# Fitting a minibinder to a bacterial oxidoreductase, edit by edit

The target, an oxidoreductase sequence from Pseudomonadota: MRLSRAYMPGMKERNWGRVLFIASESALNIPVEMVDYGVSKTAMLGLARGLAKLMAGTNVTVNSVLPGPTLSEGVEDMLKAQNPGSTRPVAELAAEFVQKHRPSNILRRMATVDEVANLVAYAASPLSSATTGAALRVDGGTVDTI

The starting binder, 63 residues long: LEFRISEGEEPVDDPNAFVAEVLWVYKDEDGNFVPILARVVVRVEDGGYTITVLSMREVPLNL

Co-folded model of the target and the binder:
Amino acid sequence: MRLSRAYMPGMKERNWGRVLFIASESALNIPVEMVDYGVSKTAMLGLARGLAKLMAGTNVTVNSVLPGPTLSEGVEDMLKAQNPGSTRPVAELAAEFVQKHRPSNILRRMATVDEVANLVAYAASPLSSATTGAALRVDGGTVDTI
Amino acid sequence: LEFRISEGEEPVDDPNAFVAEVLWVYKDEDGNFVPILARVVVRVEDGGYTITVLSMREVPLNL
């Protein structure tokens, strides 16, 4: 399946669109063990900002979404593999993981996939008409700056 | 600055390219919102950048 080249130009011609780059809080706080990942996520922020400027004066908005620790299916699998034989709820294992490896995280737990999806839904909807060129964090406060 | 959308492949050791996940929402001719989730390669080229689609799918987005 191909993405039509009309998606971005069509948004501008119809004067409406939403574009969201799925980045990470690692774009702002690059982890030493994942420098290439962090740098690529930072590049997405720059691209999103540039595309937002290209849409100046239109109703097309362009943003990045920056999740932090998120209890996805893959992360659940990783936590279970790290705790073989454990009968504890995976959410408890996830919270301990965050507290150990991301001590700046204010929620002291992982976000759920639905919690991340709520920000995505806002940013993708007509309601977000004044939100553009932004790096929108949904990281439980993991990024240690404003 | 031009956006080019074509079928592409994962970049291999290309310092001017990176993979991104992008959610695109546009209005169709009937005014319906169409959310498309795509994995793309972004390349910096010739005074701009290009976006090449690796995969895409329409996704549900309820608001």

The binder's second strand pairs with the target's strand through backbone hydrogen bonds to target Arg18, Leu20 and Ile22. Around this seam, binder side chains meet the target's helices at Tyr7, Met44, Leu47 and Leu51, and its loops at Trp16 and Pro126.

All structures and binding outcomes here are computed, not measured. Each mutant is made from the best binder so far, called the reference, and compared with it.

## 1. Ala20Tyr

Binder Ala20, in the second strand, touches target Met44. Could Ala20Tyr give a tighter hold?

Result: No, the predicted hold stays similar. Tyrosine hydrogen-bonds to the backbone of target Ser40 and reaches Leu47. But the binder shifts and its Phe18 and Tyr49 lose contacts, perhaps cancelling the gain.

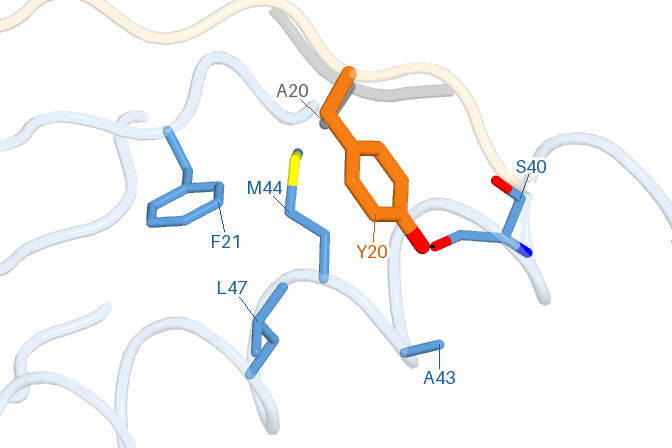
Ala20Tyr near target Ser40, Met44 and Leu47, with the old side chain gray, the new one orange and target residues blue. Throughout, dashed lines are the polar contacts of just the one model drawn; the discussion ignores those that don't recur across predictions.

## 2. Val44Ile and Val53Ile

Neither valine, in the binder's third and fourth strands, touches the target steadily. Should Val44Ile with Val53Ile be a priority to make?

Result: Not particularly; predicted binding is about the same. Binder Ile53 reaches target Leu3, while Ile44 still finds no steady partner.

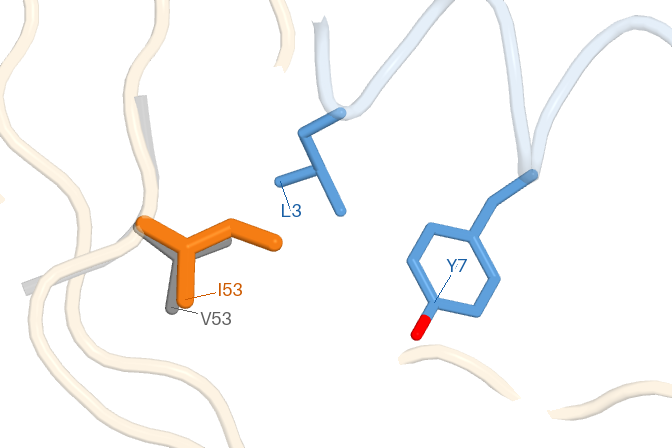
Val53Ile with target Leu3 and Tyr7.

## 3. Phe3Ile, Ile36Phe, Leu61Ile and Leu63Phe

Binder Phe3 rests on target Leu51 and Leu54, Ile36 on Tyr7, Leu61 on Ala121, and Leu63 on Ala121 and Ser125. What do these four edits do?

Result: They impair predicted binding. Binder Ile3 and Phe36 keep the same partners, Ile61 only grazes the target, and Phe63 trades target Ala121 for Ala124. The new rings may fit poorly, but no single edit can be blamed.

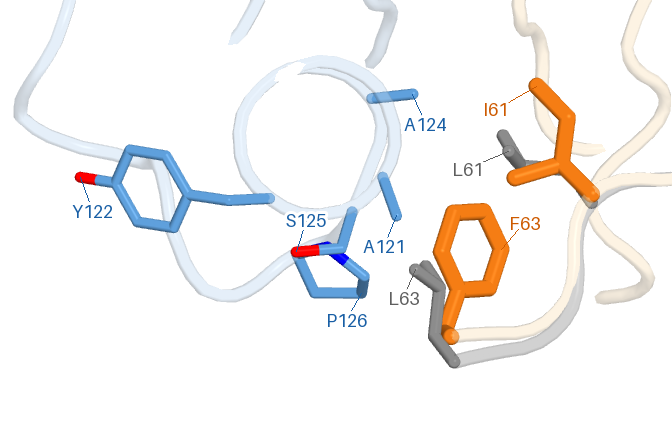
Leu63Phe and Leu61Ile with target Ala121, Ala124 and Ser125.

## 4. Leu63Met

The binder's last residue lies against target Ala121 and Ser125. Is Leu63Met deleterious?

Result: No, it is predicted to be neutral. Methionine settles on target Ala124 and Ser125, so a flexible hydrophobic chain seems an adequate substitute.

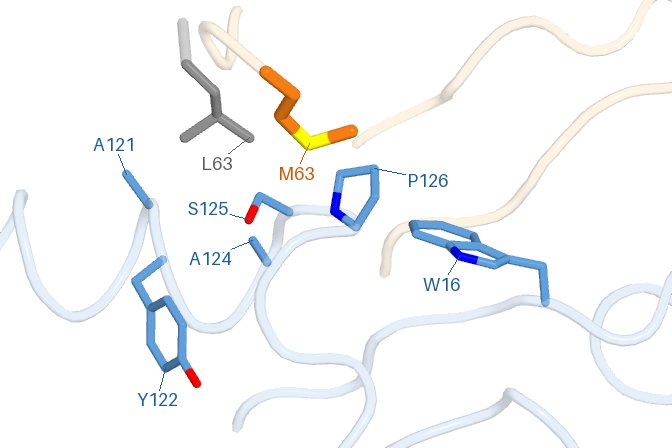
Leu63Met with target Ala121, Ala124 and Ser125.

## 5. Phe18Asn and Val25Asn

Binder Phe18 covers target Ser40, Ala43 and Met44. Binder Val25 touches target Trp16 and Arg18 and pairs with the latter's backbone. How does the double asparagine mutant compare with the reference?

Result: It is predicted to bind worse, and its placement becomes uncertain. Polar asparagine probably replaces greasy surface poorly, and it is a weak strand former. Either edit could be responsible.

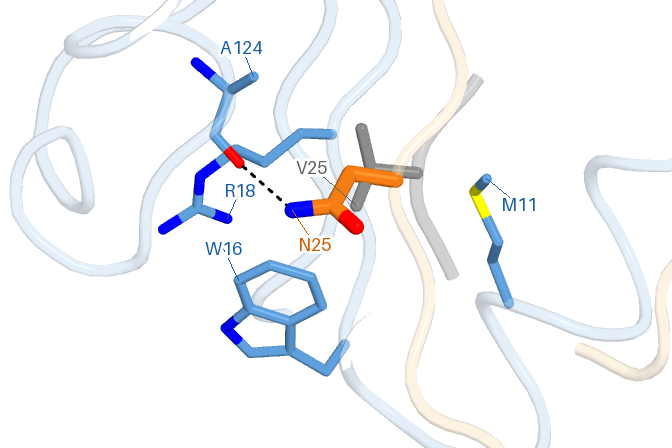
Val25Asn with target Trp16 and Arg18.

## 6. Leu61Ile

Leu61, in the binder's tail, touches target Ala121. Could Leu61Ile alone tighten the grip?

Result: No, the modelled grip is much the same. Isoleucine makes no steady contact, the binder shifts, and its Lys27 gains a backbone hydrogen bond to target Arg14. The tail contact looks dispensable, or is compensated.

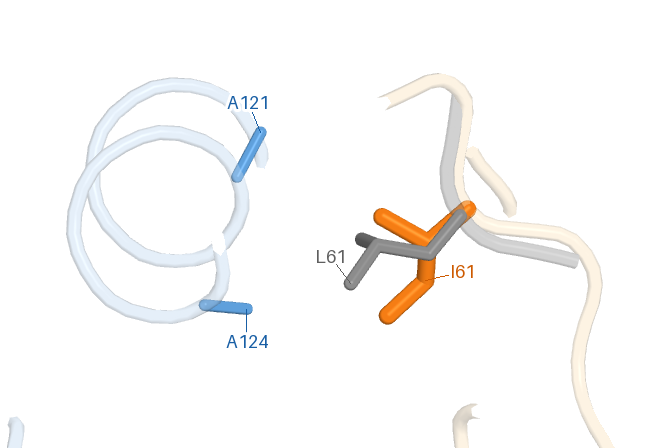
Leu61Ile with target Ala121 and Ala124.

## 7. Glu7Asp

Glu7, in the binder's first strand, forms a salt bridge with target Arg2. Does Glu7Asp deserve priority?

Result: No particular reason; predicted binding hardly changes. The shorter aspartate loses the bridge, which suggests that this charge pair contributes little.

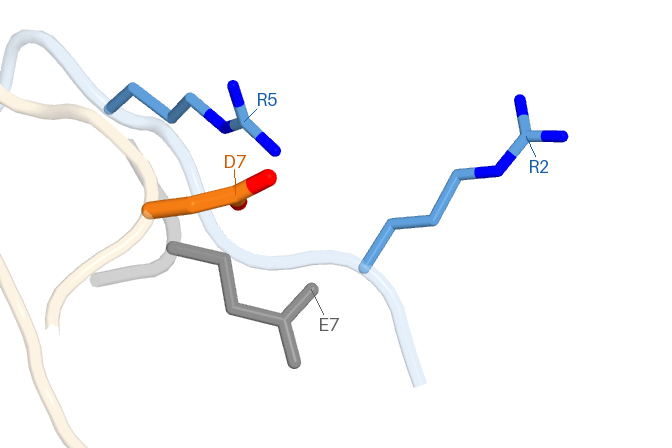
Glu7Asp with target Arg2 and Arg5.

## 8. Ala20Tyr and Val53Ile

Binder Ala20 touches target Met44, and binder Val53 has no steady partner. What does combining Ala20Tyr and Val53Ile do?

Result: It leaves predicted binding about unchanged. Tyrosine again bonds to target Ser40, and isoleucine meets target Ser4. Binder Phe18 again loses target Ala43 and Met44, so the two rings may compete for space.

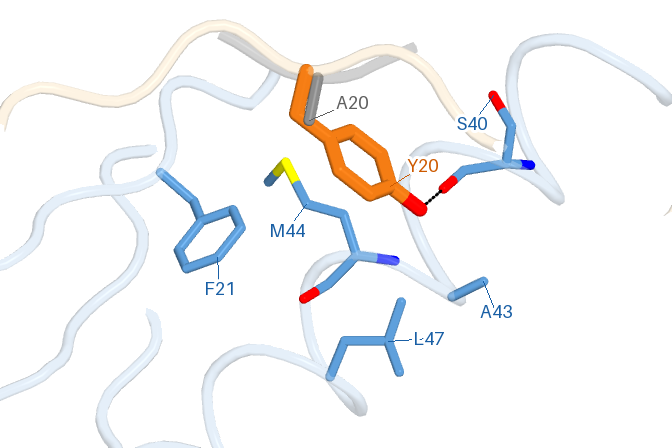
Ala20Tyr with target Ser40, Ala43 and Met44.

## 9. Phe33Tyr

Phe33, in the binder's third strand, sits against target Trp16 and Pro126. Is Phe33Tyr harmful?

Result: No, it is neutral in the prediction. Both contacts survive, so the ring apparently does the work and the hydroxyl is tolerated.

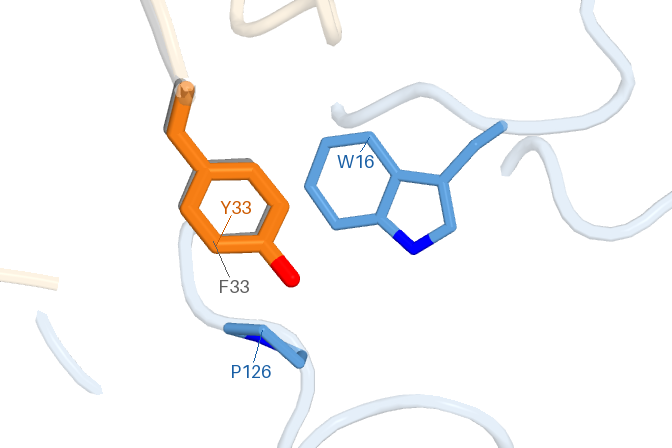
Phe33Tyr with target Trp16 and Pro126.

## 10. Leu1Met and Ile5Val

Binder Leu1 has no steady contact, while Ile5 leans on target Tyr7. Following Leu1Met and Ile5Val, how does the binder compare?

Result: It is expected to bind comparably. Methionine spreads over target Leu47, Gly50, Leu51 and Leu54, while the smaller valine trades target Tyr7 for Ser4. A gain and a loss may be balancing out.

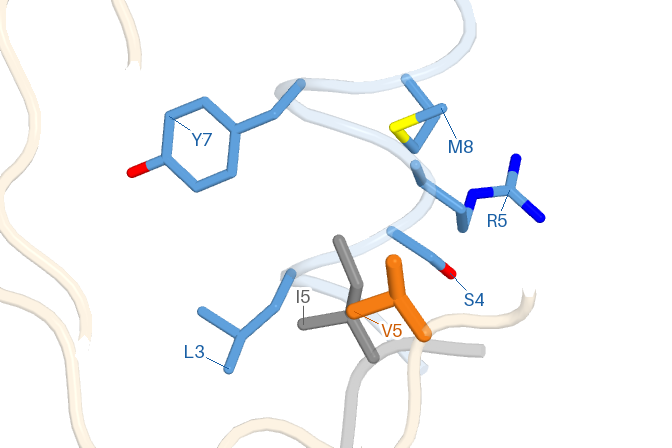
Ile5Val with target Ser4 and Tyr7.

## 11. Val25Leu

Binder Val25 lies in the paired strand, against target Trp16 and Arg18. Could Val25Leu give a firmer hold?

Result: No, the predicted hold is far looser, and the binder cannot be placed reliably. Leucine is hydrophobic too, so shape probably matters. Like asparagine, it lacks valine's strand-favoring branch next to the backbone, and its extra length may crowd the seam.

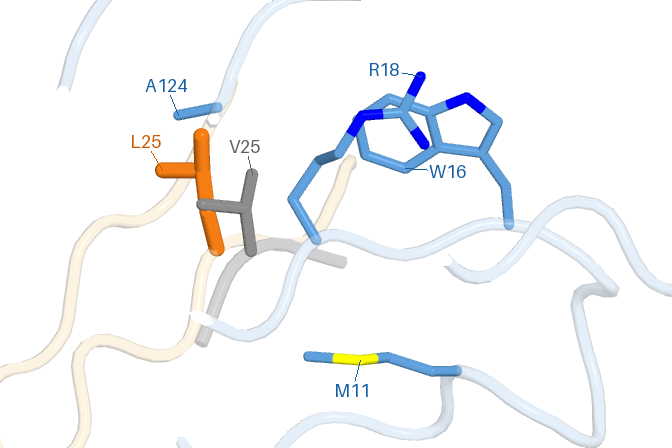
Val25Leu with target Met11, Trp16 and Arg18.

## 12. Phe3Ile, Val12Ala, Ala20Tyr and Leu63Met

Binder Phe3 touches target Leu51 and Leu54, Ala20 touches Met44, and Leu63 touches Ala121 and Ser125. Val12, in a binder loop, has no steady partner. Should this combination be prioritized?

Result: Yes; predicted binding rises, and this mutant becomes the reference. The binder shifts, and its Tyr20 meets target Phe21 while hydrogen-bonding to the backbones of Ser40 and Met44. Binder Phe18 picks up target Val39, and Ile3 keeps Leu51. Ala20Tyr and Leu63Met are each neutral alone, so the gain may come from the other edits or from the combination.

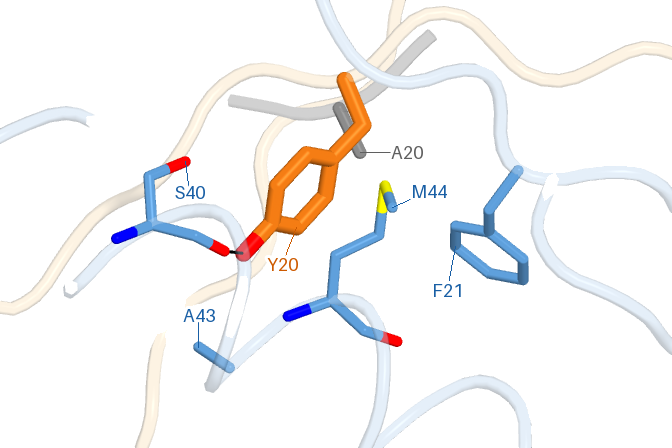
Ala20Tyr with target Phe21, Ser40 and Met44.

## 13. Ile5Ala and Tyr20Phe

Binder Ile5 now touches target Ser4 and Tyr7, while Tyr20 lies among target Phe21, Ser40 and Met44. What do Ile5Ala and Tyr20Phe do?

Result: They severely impair predicted binding. Alanine loses its contacts, and phenylalanine, lacking the hydroxyl, keeps only target Met44 and no hydrogen bonds. The binder shifts and its Ile3, Phe18 and Met56 also lose contacts. Two anchors seem weakened at once, in unknown proportion.

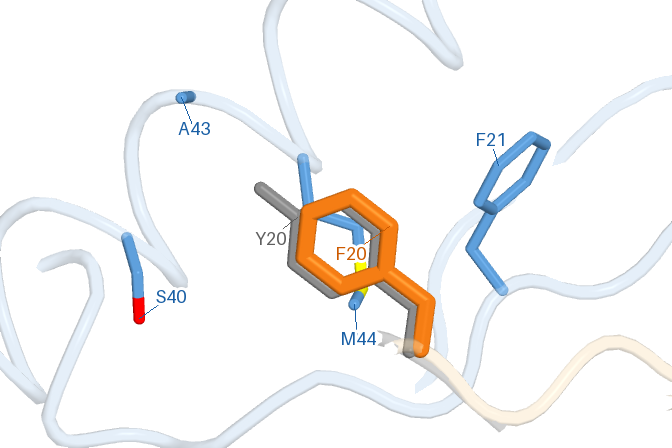
Tyr20Phe with target Phe21, Ser40 and Met44.

## 14. Phe33Pro and Met63Leu

Binder Phe33 contacts target Trp16 and Pro126, and Met63 contacts target Ala124 and Ser125. Are Phe33Pro and Met63Leu deleterious together?

Result: Yes, they are predicted to be deleterious. Proline loses both contacts, while leucine returns to target Ala121 and Ser125. Since leucine and methionine were interchangeable earlier, proline is the likelier cause: it removes the aromatic ring and can disrupt a strand.

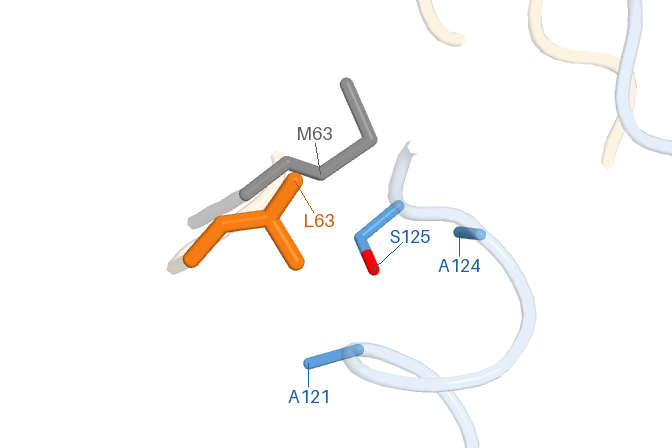
Met63Leu with target Ala121, Ala124 and Ser125.

## 15. Val22Ile and Met56Ala

Binder Val22, in the paired strand, touches target Phe21. Met56, in the binder's fourth strand, touches target Leu3 and Tyr7. How does Val22Ile with Met56Ala compare with the reference?

Result: It is predicted to bind better and becomes the new reference. Isoleucine stays on target Phe21, and alanine only brushes Tyr7. Binder Leu1, Ile3 and Ile5 gain contacts with target Leu54, Met8 and Pro9, respectively. Trimming methionine may let the first strand settle closer, though neither edit is tested alone.

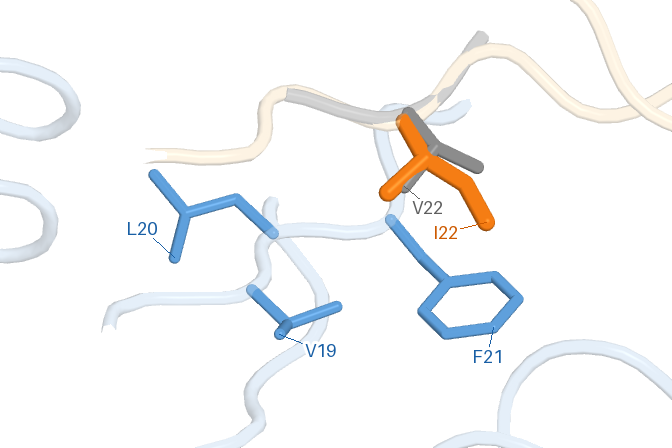
Val22Ile with target Val19, Leu20 and Phe21.

## 16. Lys27Gln and Ala38Met

Binder Lys27 rests on target Trp16 and makes a backbone hydrogen bond to Arg14. Ala38, in the binder's third strand, grazes target Tyr7. Could Lys27Gln and Ala38Met tighten the hold?

Result: No, the predicted hold is much looser, with no dependable placement. Methionine might crowd target Tyr7, or glutamine might cover Trp16 less well than lysine's long chain, but no contacts are available to decide.

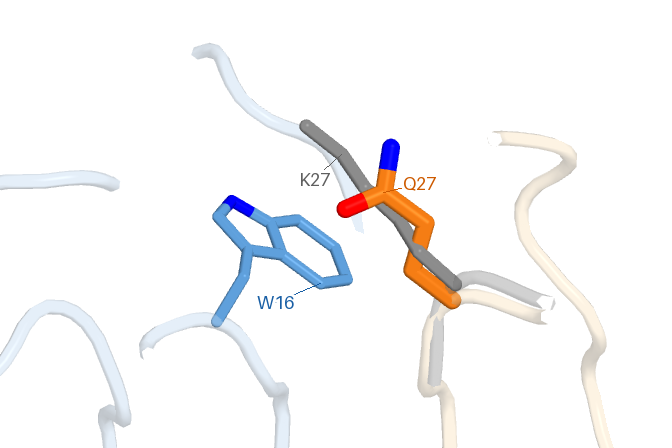
Lys27Gln, with the mutant laid onto the reference's pose, beside target Trp16.

## 17. Val53Ile

In the current reference, binder Val53 touches target Tyr7. Should Val53Ile be prioritized?

Result: Yes; predicted binding rises, and the edit is carried forward. The partner is still target Tyr7, so the contacts alone do not explain the gain. The extra carbon may pack more snugly now that position 53 reaches this ring, which it did not in the earlier, neutral Val53Ile mutants.

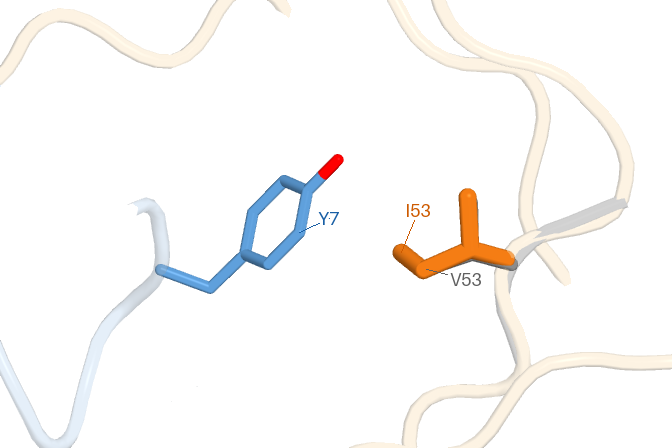
Val53Ile with target Tyr7.

## 18. Leu1Phe

Leu1, at the start of the binder, now touches target Leu54. What does Leu1Phe do?

Result: It leaves predicted binding about unchanged. Phenylalanine meets the same target residue, and its extra bulk seems to add nothing.

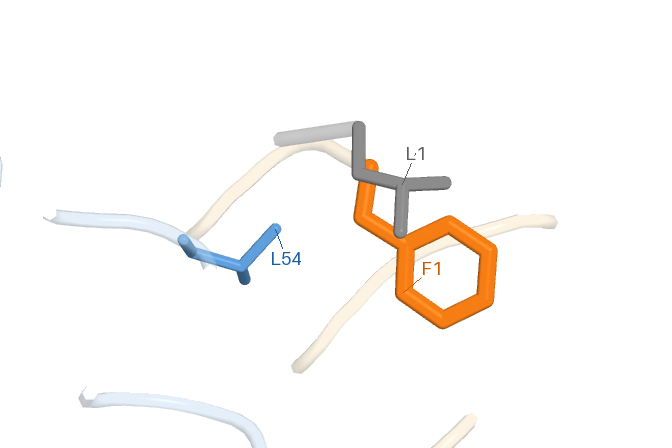
Leu1Phe with target Leu54.

## What this target wants

The best design is mutant 17: LEIRISEGEEPADDPNAFVYEILWVYKDEDGNFVPILARVVVRVEDGGYTITILSAREVPLNM

It carries Phe3Ile, Val12Ala, Ala20Tyr, Val22Ile, Val53Ile, Met56Ala and Leu63Met. Its modelled interface is confident, and it is predicted to bind far better than the starting binder.

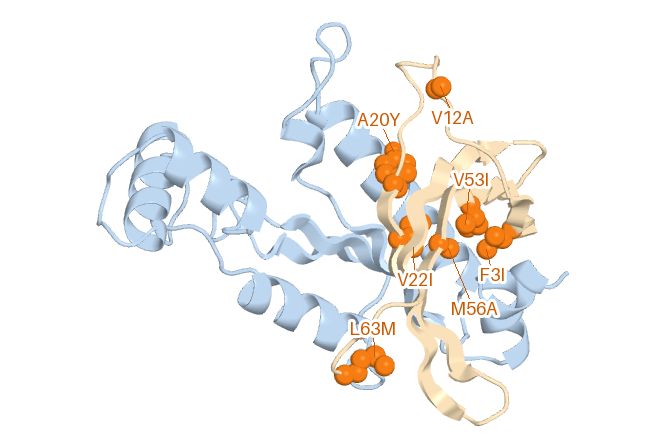
The final complex, with the target pale blue, the binder pale orange and the side chains changed from the start as orange spheres.

The predictions favor an intact strand pairing through binder Glu21, Leu23 and Val25, flanked by fitted hydrophobic side chains. Keep valine at binder position 25 and an aromatic ring at 33, both against target Trp16. In the final setting, binder Tyr20 offers both a ring for target Phe21 and Met44 and a hydrogen bond to Ser40, with binder Phe18 alongside. Around target Tyr7, the favored arrangement is binder Trp24, Ile5 and Ile53 with a small residue at 56. Binder Ile3 covers target Leu51 and Leu54, and Ile22 meets target Phe21.

Binder positions 1, 7, 61 and 63 tolerate conservative swaps. The predictions argue against leucine at 25 and, with less certainty about which edit is at fault, proline at 33, asparagine at 18 or 25, and the pairs Ile5Ala with Tyr20Phe and Lys27Gln with Ala38Met. An edit that is neutral in one setting can still be worth retrying once its neighbors change.